# Minibinder variants against an Activator of Hsp90 ATPase homologue 1/2-like protein

The target is the Activator of Hsp90 ATPase homologue 1/2-like C-terminal domain-containing protein from an uncultured bacterium.

Target sequence: MKEFYLFAIIFSMSALSALPGYSQTASQLVHEGMVKAPVNDVWMAMTTKAGLESWMTAHAEIELKIGGVMKTQYDPKGTVDDATAIHNTILSYDPLNMLSFKVSKFPEQFPFPNAIKEMWTVMYFEAKGEKETFVRIVCSGFSANDESVKMREFFQHGNAHTLQELQKRFSEPKK

Starting binder sequence: MTIDEMREAVKKANLSPTEREVLEDMLDFAEKIAKRNGGGSSLYNFFFFHFLRAFVSKLLEEQ

Modelled complex:
């Protein structure tokens, strides 16, 4: 009995590290934070043209449905369909709770073109009372190859910045 | 911050090999985009420029 318990403890701790496909360089990215706004306001900031244009991008178009496309253009002089625009196809959503999407158009010469096609994002929204929302951003689809490892490192910093910009959007009182 | 200023910051920073490769690849990409818009080292308001600038700014804070 004593040997069984010791073996089970050691096996559990060691096996998780040794399992095929388990890797810190291929693990999901997770970014979390509080947004000082009601969940409906944070949801609208992510799911409407006016919402996205208020904090994320210069021009946006979005069709909120499974297979719909969120189109974003960060250059005020650009359009949502030109060579520098980003498109995300909506994979699934649950109003006020969850939005999932993956990049479906990105600029030519982006350094991680194969890895970005395998990546997808899930945003979770959780009301914390009437005036706050907990947001969790989970990126998945990374692998151990060099391109995916580099892209994961890039998005680790980029997603942190995006969450900070969402938090800033609601950090000041309404006019 | 210009592309040139970001390259100087990356040269001076103590980076892992992966961090250096990522930043150099993204700076090369930013340079190609800048040349398409008439040249110069100025950043354009482009989605990945925001990520790149945030990454480099974090490095400068860690100095």
């Amino acid at each position: 009995m004593k040997e069984f318990y010791l073996f089970a403890i050691i096996f559990s701790m060691s096996a998780l590290s040794a399992l095929p496909g388990y890797s810190q360089t291929a693990s999901q990215l997770v970014h979390e934070g509080m947004v000082k706004a009601p969940v409906n306001d944070v949801w609208m900031a992510m799911t409407t043209k006016a919402g996205l244009e208020s904090w994320m991008t210069a021009h946006a178009e979005i069709e909120l449905k499974i297979g719909g496309v969120m189109k974003t253009q960060y250059d005020p002089k650009g359009t949502v369909d030109d060579a520098t625009a980003i498109h995300n196809t909506i994979l699934s959503y649950d109003p006020l709770n969850m939005l999932s999407f993956k990049v479906s158009k990105f600029p030519e010469q982006f350094p991680f073109p194969n890895a970005i096609k395998e990546m997808w994002t899930v945003m979770y929204f959780e009301a914390k009372g009437e005036k706050e929302t907990f947001v969790r951003i989970v990126c998945s689809g990374f692998s151990a190859n060099d391109e995916s490892v580099k892209m994961r490192e890039f998005f680790q910093h980029g997603n942190a910045h995006t969450l900070q910009e969402l938090q800033k959007r609601f950090s000041e009182p309404k006019k | 911050m210009t592309i040139d200023e970001m390259r100087e910051a990356v040269k001076k920073a103590n980076l892992s090999p992966t961090e250096r490769e990522v930043l150099e690849d993204m700076l090369d990409f930013a340079e190609k985009i800048a040349k398409r818009n008439g040249g110069g080292s100025s950043l354009y308001n482009f989605f990945f420029f925001h990520f790149l600038r945030a990454f480099v700014s974090k490095l400068l804070e860690e100095q």

All structures here are computed models, and the binding outcomes drawn from them are predictions, not measurements.

## The target's helical face

The first variant combines T18L in binder helix 2 with H50R in helix 4, and ranks higher than the starting design. L18 keeps threonine's contacts with target K150 and E153 and also reaches V149, plausibly burying more nonpolar surface. R50 rests against target Y74 as histidine did, while binder N45 loses a backbone hydrogen bond to target D75. Neither replacement can be credited alone, and both are carried forward in what is now the current lead.

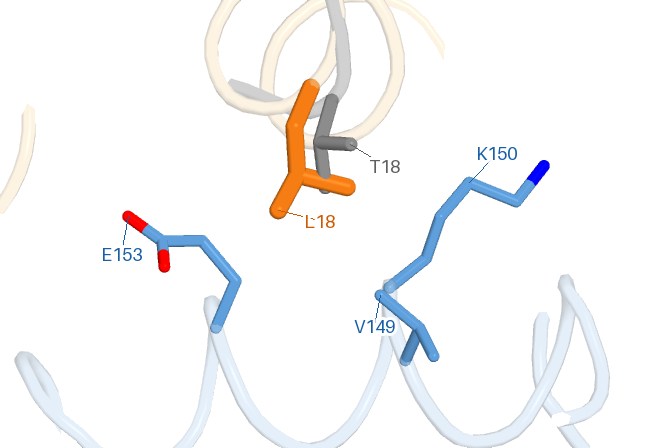
Binder replacement T18L beside target V149, K150 and E153, with the old side chain in gray, the new one in orange and target residues in blue. Dashes in these pictures mark polar contacts in a single prediction; some don't hold up in repeat predictions, and the text doesn't count them.

M26K with A54L is computed to be strongly unfavorable. In the current lead, M26 of helix 2 nestles among target F110, P111, F112 and F154, and A54 of helix 4 meets target H161. The variant cannot be placed reliably on the target. A charge among aromatic rings is a likely cause, although the bulkier leucine may also crowd H161.

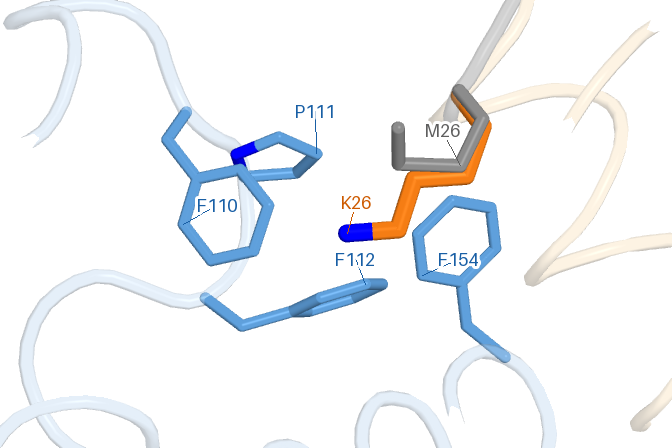
M26K among target F110, P111, F112 and F154, with the variant overlaid on the earlier design's pose.

L18Q with F55H also ranks far lower, and its binding mode is uncertain. L18 had covered target V149, K150 and E153, while F55 of helix 4 lay against target E153, F154 and H157. Both replacements add polarity, which may poorly suit this helical surface.

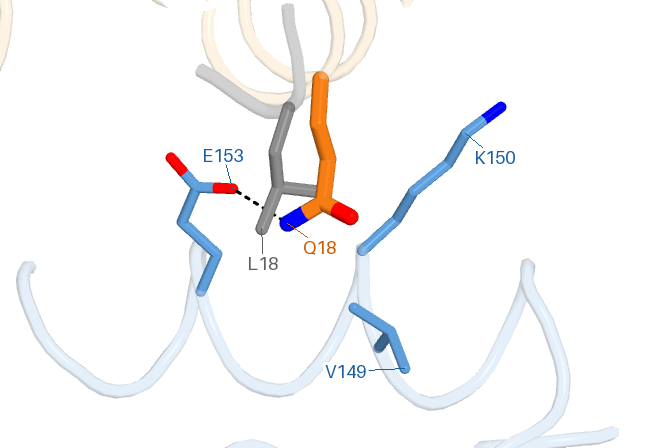
L18Q shown with target V149, K150 and E153.

For E21V with F55Y, the predicted effect is strongly negative. V21 in helix 2 makes fuller contact with target K150 than glutamate did. Y55 forms a hydrogen bond to target E153 and stays against H157, but leaves F154. The new polar bond may be a poor exchange for that aromatic contact.

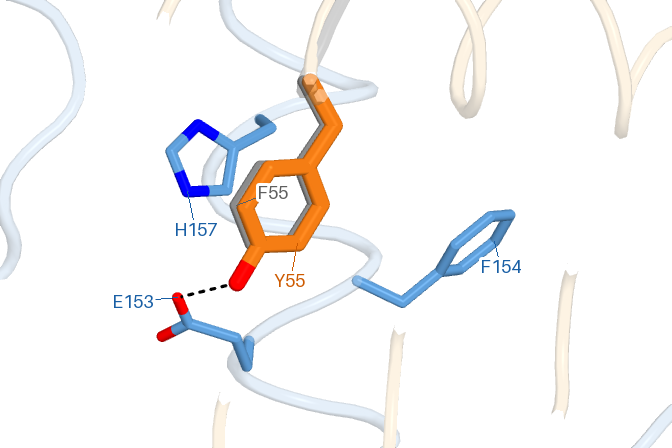
F55Y next to target E153, F154 and H157.

## The proline-rich loop and neighboring helical surface

F29I with R36E, both in helix 2, ranks much worse than the current lead. F29 spans target loop residues P107, Q109, F110 and P111, whereas I29 reaches only P111. E36 gives up arginine's faint contact with target Q109. The binder moves, so that F47 gains target F154 while L18, V22 and D25 lose K150, F154 and P111, respectively. A broad ring probably covers this loop better than a branched side chain.

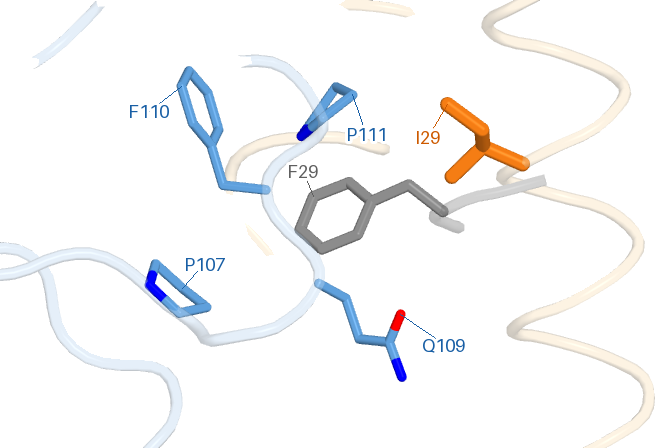
F29I against target P107, Q109, F110 and P111.

Pairing L18M with I33D is computed to be very unfavorable. M18 retains only target V149, and D33 in helix 2 loses isoleucine's slight contact with target Q109. The binder settles differently: Y44 and F46 find new contacts, but V22, D25 and M26 part from target F154, P111 and F110, respectively. Aspartate's poor helix propensity may contribute.

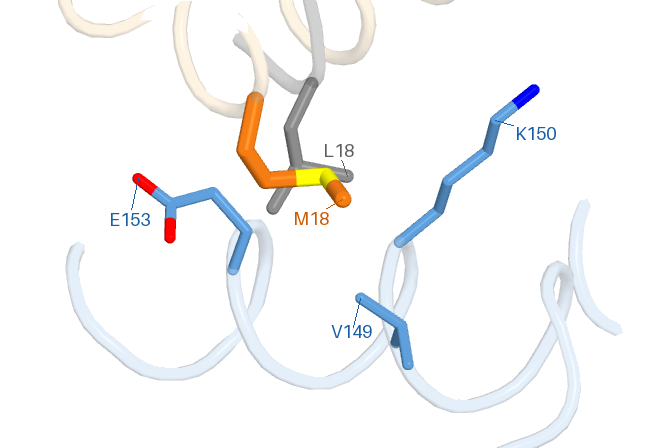
L18M alongside target V149, K150 and E153.

The variant carrying V22D and F55S ranks far lower and yields no dependable docked model. V22 in helix 2 had touched target K150, E153 and F154, sharing the latter residues with F55. Aspartate would bring a like charge toward E153, and serine would leave F154 less covered.

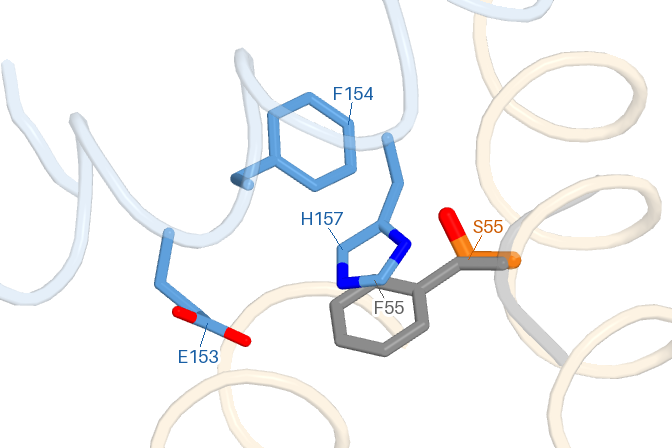
F55S near target E153, F154 and H157, with the variant superimposed on the earlier design's pose.

N45V with F55Q has a large negative predicted effect. N45 in helix 3 only brushed target Y74, D75 and P76, and valine makes no lasting contact. Q55 keeps target H157 but loses E153 and F154. Helix 4 gains contacts with target M56, P76 and H161, yet binder M26 and F48 both lose target F110, and F47 loses I86. Every replacement of F55 accompanies a steep drop, suggesting a need for its nonpolar ring, though none is tested alone.

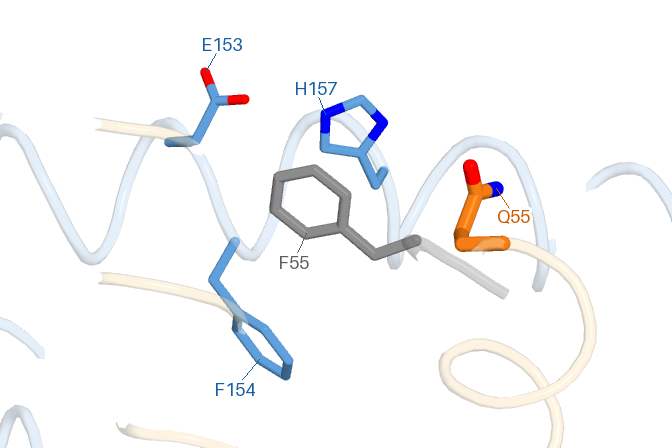
F55Q shown with target E153, F154 and H157.

F29Y with F51R ranks much worse. Y29 holds most of the target loop but loses P107. In helix 4, F51 had lain against target F154, F155 and G158; arginine loses F155 and forms a hydrogen bond to T162. Binder E21 gains a salt bridge to target K150, while D25 and M26 lose P111 and F110, respectively. The added polar bonds apparently fail to repay the lost packing.

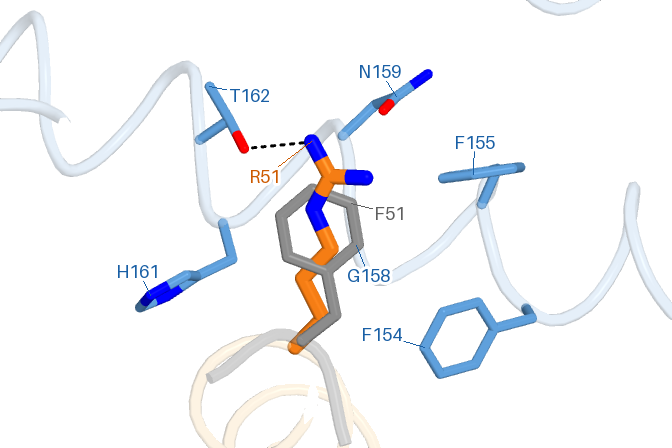
F51R among target F154, F155, G158, N159, H161 and T162.

M26F with K32Y is computed to be strongly unfavorable too. F26 touches the same target residues as methionine, and Y32 in helix 2 keeps target Q109 while adding a hydrogen bond to E108. These local contacts do not explain the drop. In helix 4, however, F47, F51 and F55 lose target I86, F155 and F154, respectively, although F51 gains H157. The larger rings may disturb how the helices sit together.

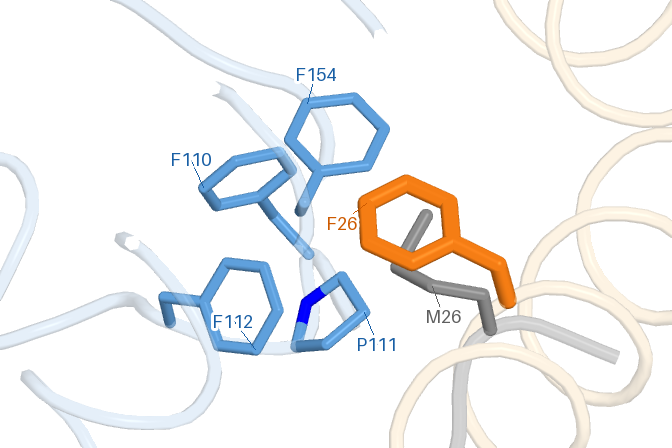
M26F surrounded by target F110, P111, F112 and F154.

## Helix 4 and the surrounding contacts

F47I with F51M, both in helix 4, ranks better than the current lead. I47 keeps target Y74 but releases I86, and M51 preserves phenylalanine's contacts with target F154, F155 and G158. Binder D25 now reaches target F112 and R50 forms a hydrogen bond to the backbone of target M56, although F48 loses F154. Slimmer nonpolar side chains may let the helix seat more comfortably. Their separate effects are unknown, and this variant becomes the current lead.

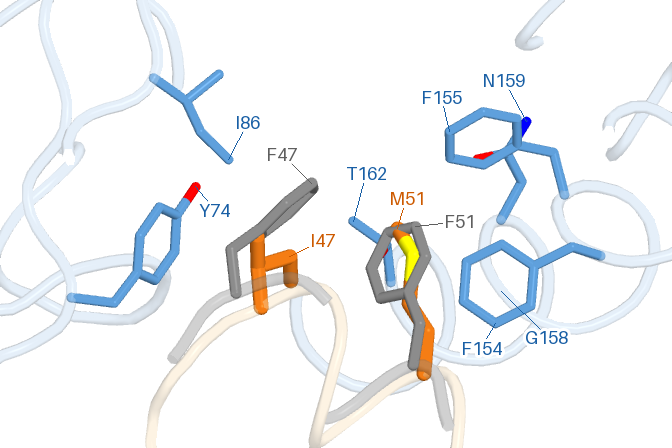
F51M and F47I with target Y74, I86, F154, F155, G158, N159 and T162.

E19L with S57E ranks lower. Leucine in helix 2 removes a like charge near target E153 and rests against that residue, which might be expected to help. Position 57 in helix 4 stays clear of the target as either residue. Elsewhere, binder D25 loses target F112 and M26 loses F110, so a looser hold on the loop may outweigh any electrostatic relief.

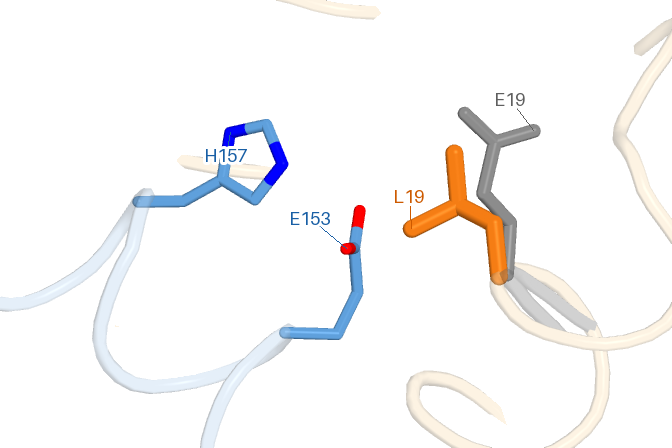
E19L beside target E153 and H157.

When E19L is paired with I47W instead, the predicted effect is strongly negative. L19 again meets target E153, and W47, like isoleucine, touches Y74. The same loop contacts disappear, along with one between binder S42 and target D75. The steeper drop suggests that tryptophan is too bulky here, although the two variants also differ at position 57.

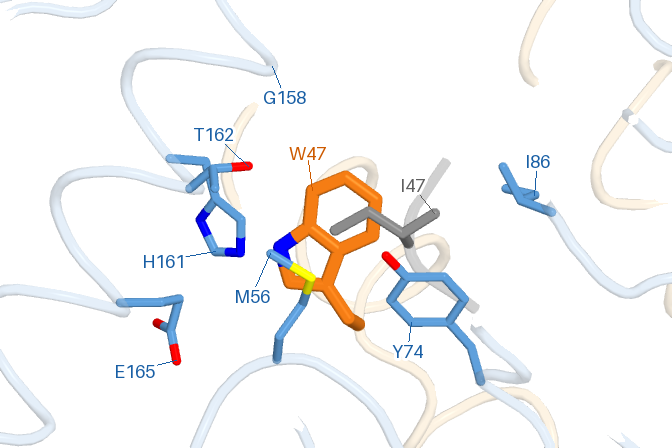
I47W shown with target M56, Y74, I86, G158, H161, T162 and E165.

F46M with R50K ranks about level with the current lead, which is retained. M46, in the loop before helix 4, takes over phenylalanine's contact with target P107. K50 loses the hydrogen bond to target M56 and only grazes Y74, while binder I47 gains target I86 and F48 gains P107. These changes may offset one another, and the M56 bond appears dispensable in this setting.

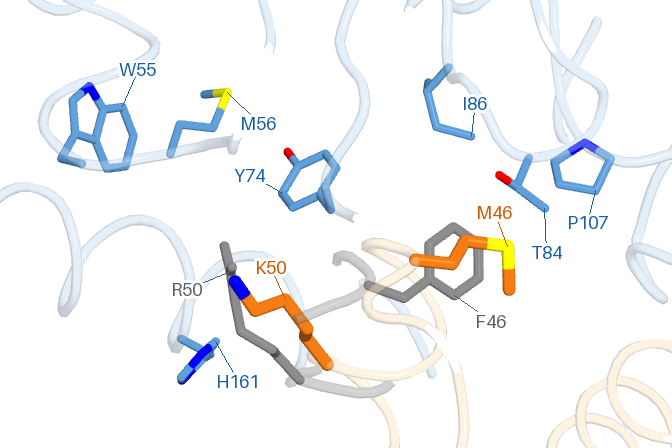
F46M and R50K with target W55, M56, Y74, T84, I86, P107 and H161.

M26V with I47W ranks far worse. The shorter V26 keeps target F112 and F154 but no longer reaches F110 or P111. W47 now spreads over target Y74, I86, F110 and F155, while binder F48 loses I86 and D25 loses P111 and F112. Tryptophan seems to take space from its neighbor without making up for the loop contacts lost by helix 2.

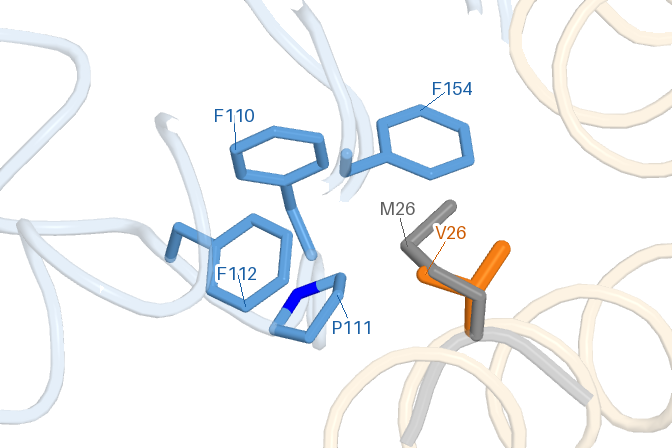
M26V facing target F110, P111, F112 and F154.

E21W with L52G is computed to be highly unfavorable, and the model cannot settle on a placement. The original contacts explain little, since E21 only skims target K150 and L52 only skims F154. Glycine may destabilize helix 4 and remove support within the binder, while tryptophan adds bulk at the edge of the interface.

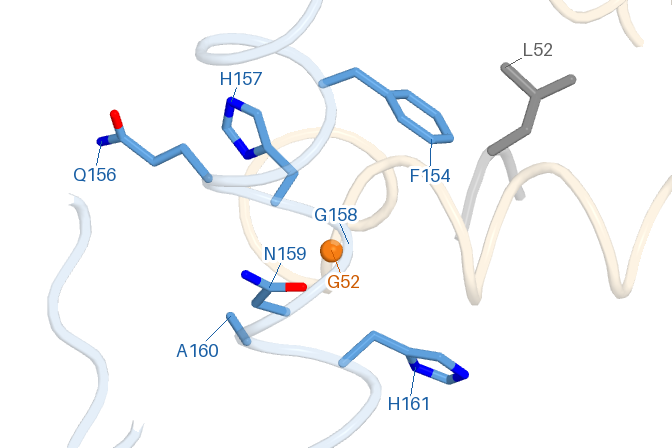
L52G near target F154, Q156, H157, G158, N159, A160 and H161, with the variant overlaid on the earlier design's pose.

F48N with R50Y ranks much lower. F48 of helix 4 had filled the space among target I86, F110 and F155, and asparagine makes no stable contact. Y50 loses the bond to target M56 and lightly touches F154. Binder I33 gains target T84, but D25, M26 and F46 lose F112, F110 and P107, respectively. Because the K50 variant tolerates losing the M56 bond, removal of the F48 ring is the likelier cause, though tyrosine may add to it.

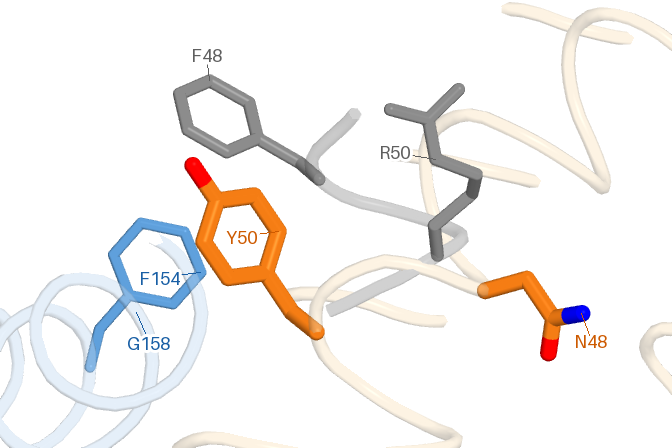
F48N and R50Y with target F154 and G158, the old binder superimposed on the new pose.

## The whole interface

The best design carries T18L, F47I, H50R and F51M. It ranks far higher than the starting design, and its interface is predicted with confidence.

Final binder sequence: MTIDEMREAVKKANLSPLEREVLEDMLDFAEKIAKRNGGGSSLYNFIFFRMLRAFVSKLLEEQ

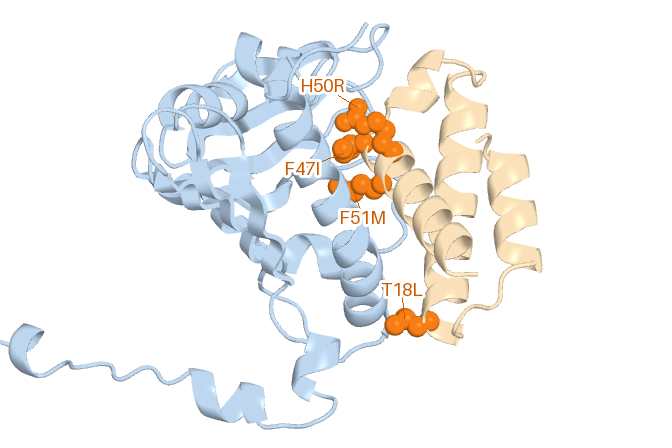
The final complex, with the target in pale blue, the binder in pale orange and side chains that differ from the start as orange spheres.

The predictions favor continuous nonpolar cover over the target's P107–F112 loop and the neighboring F154 and F155. From binder helix 2, this comes from a flexible methionine at 26 and a phenylalanine at 29, with valine at 22 and leucine at 18 extending along the target's helical face. From helix 4, the favored set is phenylalanine at 48 and 55 with moderately sized nonpolar residues, isoleucine and methionine, at 47 and 51.

Charged residues appear best suited to the margins, where binder D25 pairs with target K150 and position 50 accepts arginine or, alongside M46, lysine. The predictions disfavor charged or polar replacements at 22, 26, 48, 51 and 55, tryptophan at 47, and glycine at 52. Since replacements are tested in pairs, these preferences are inferences. Across the variants, new hydrogen bonds or salt bridges do not rescue designs that lose central packing, and loss of the contact between binder position 26 and target F110 consistently accompanies a lower rank.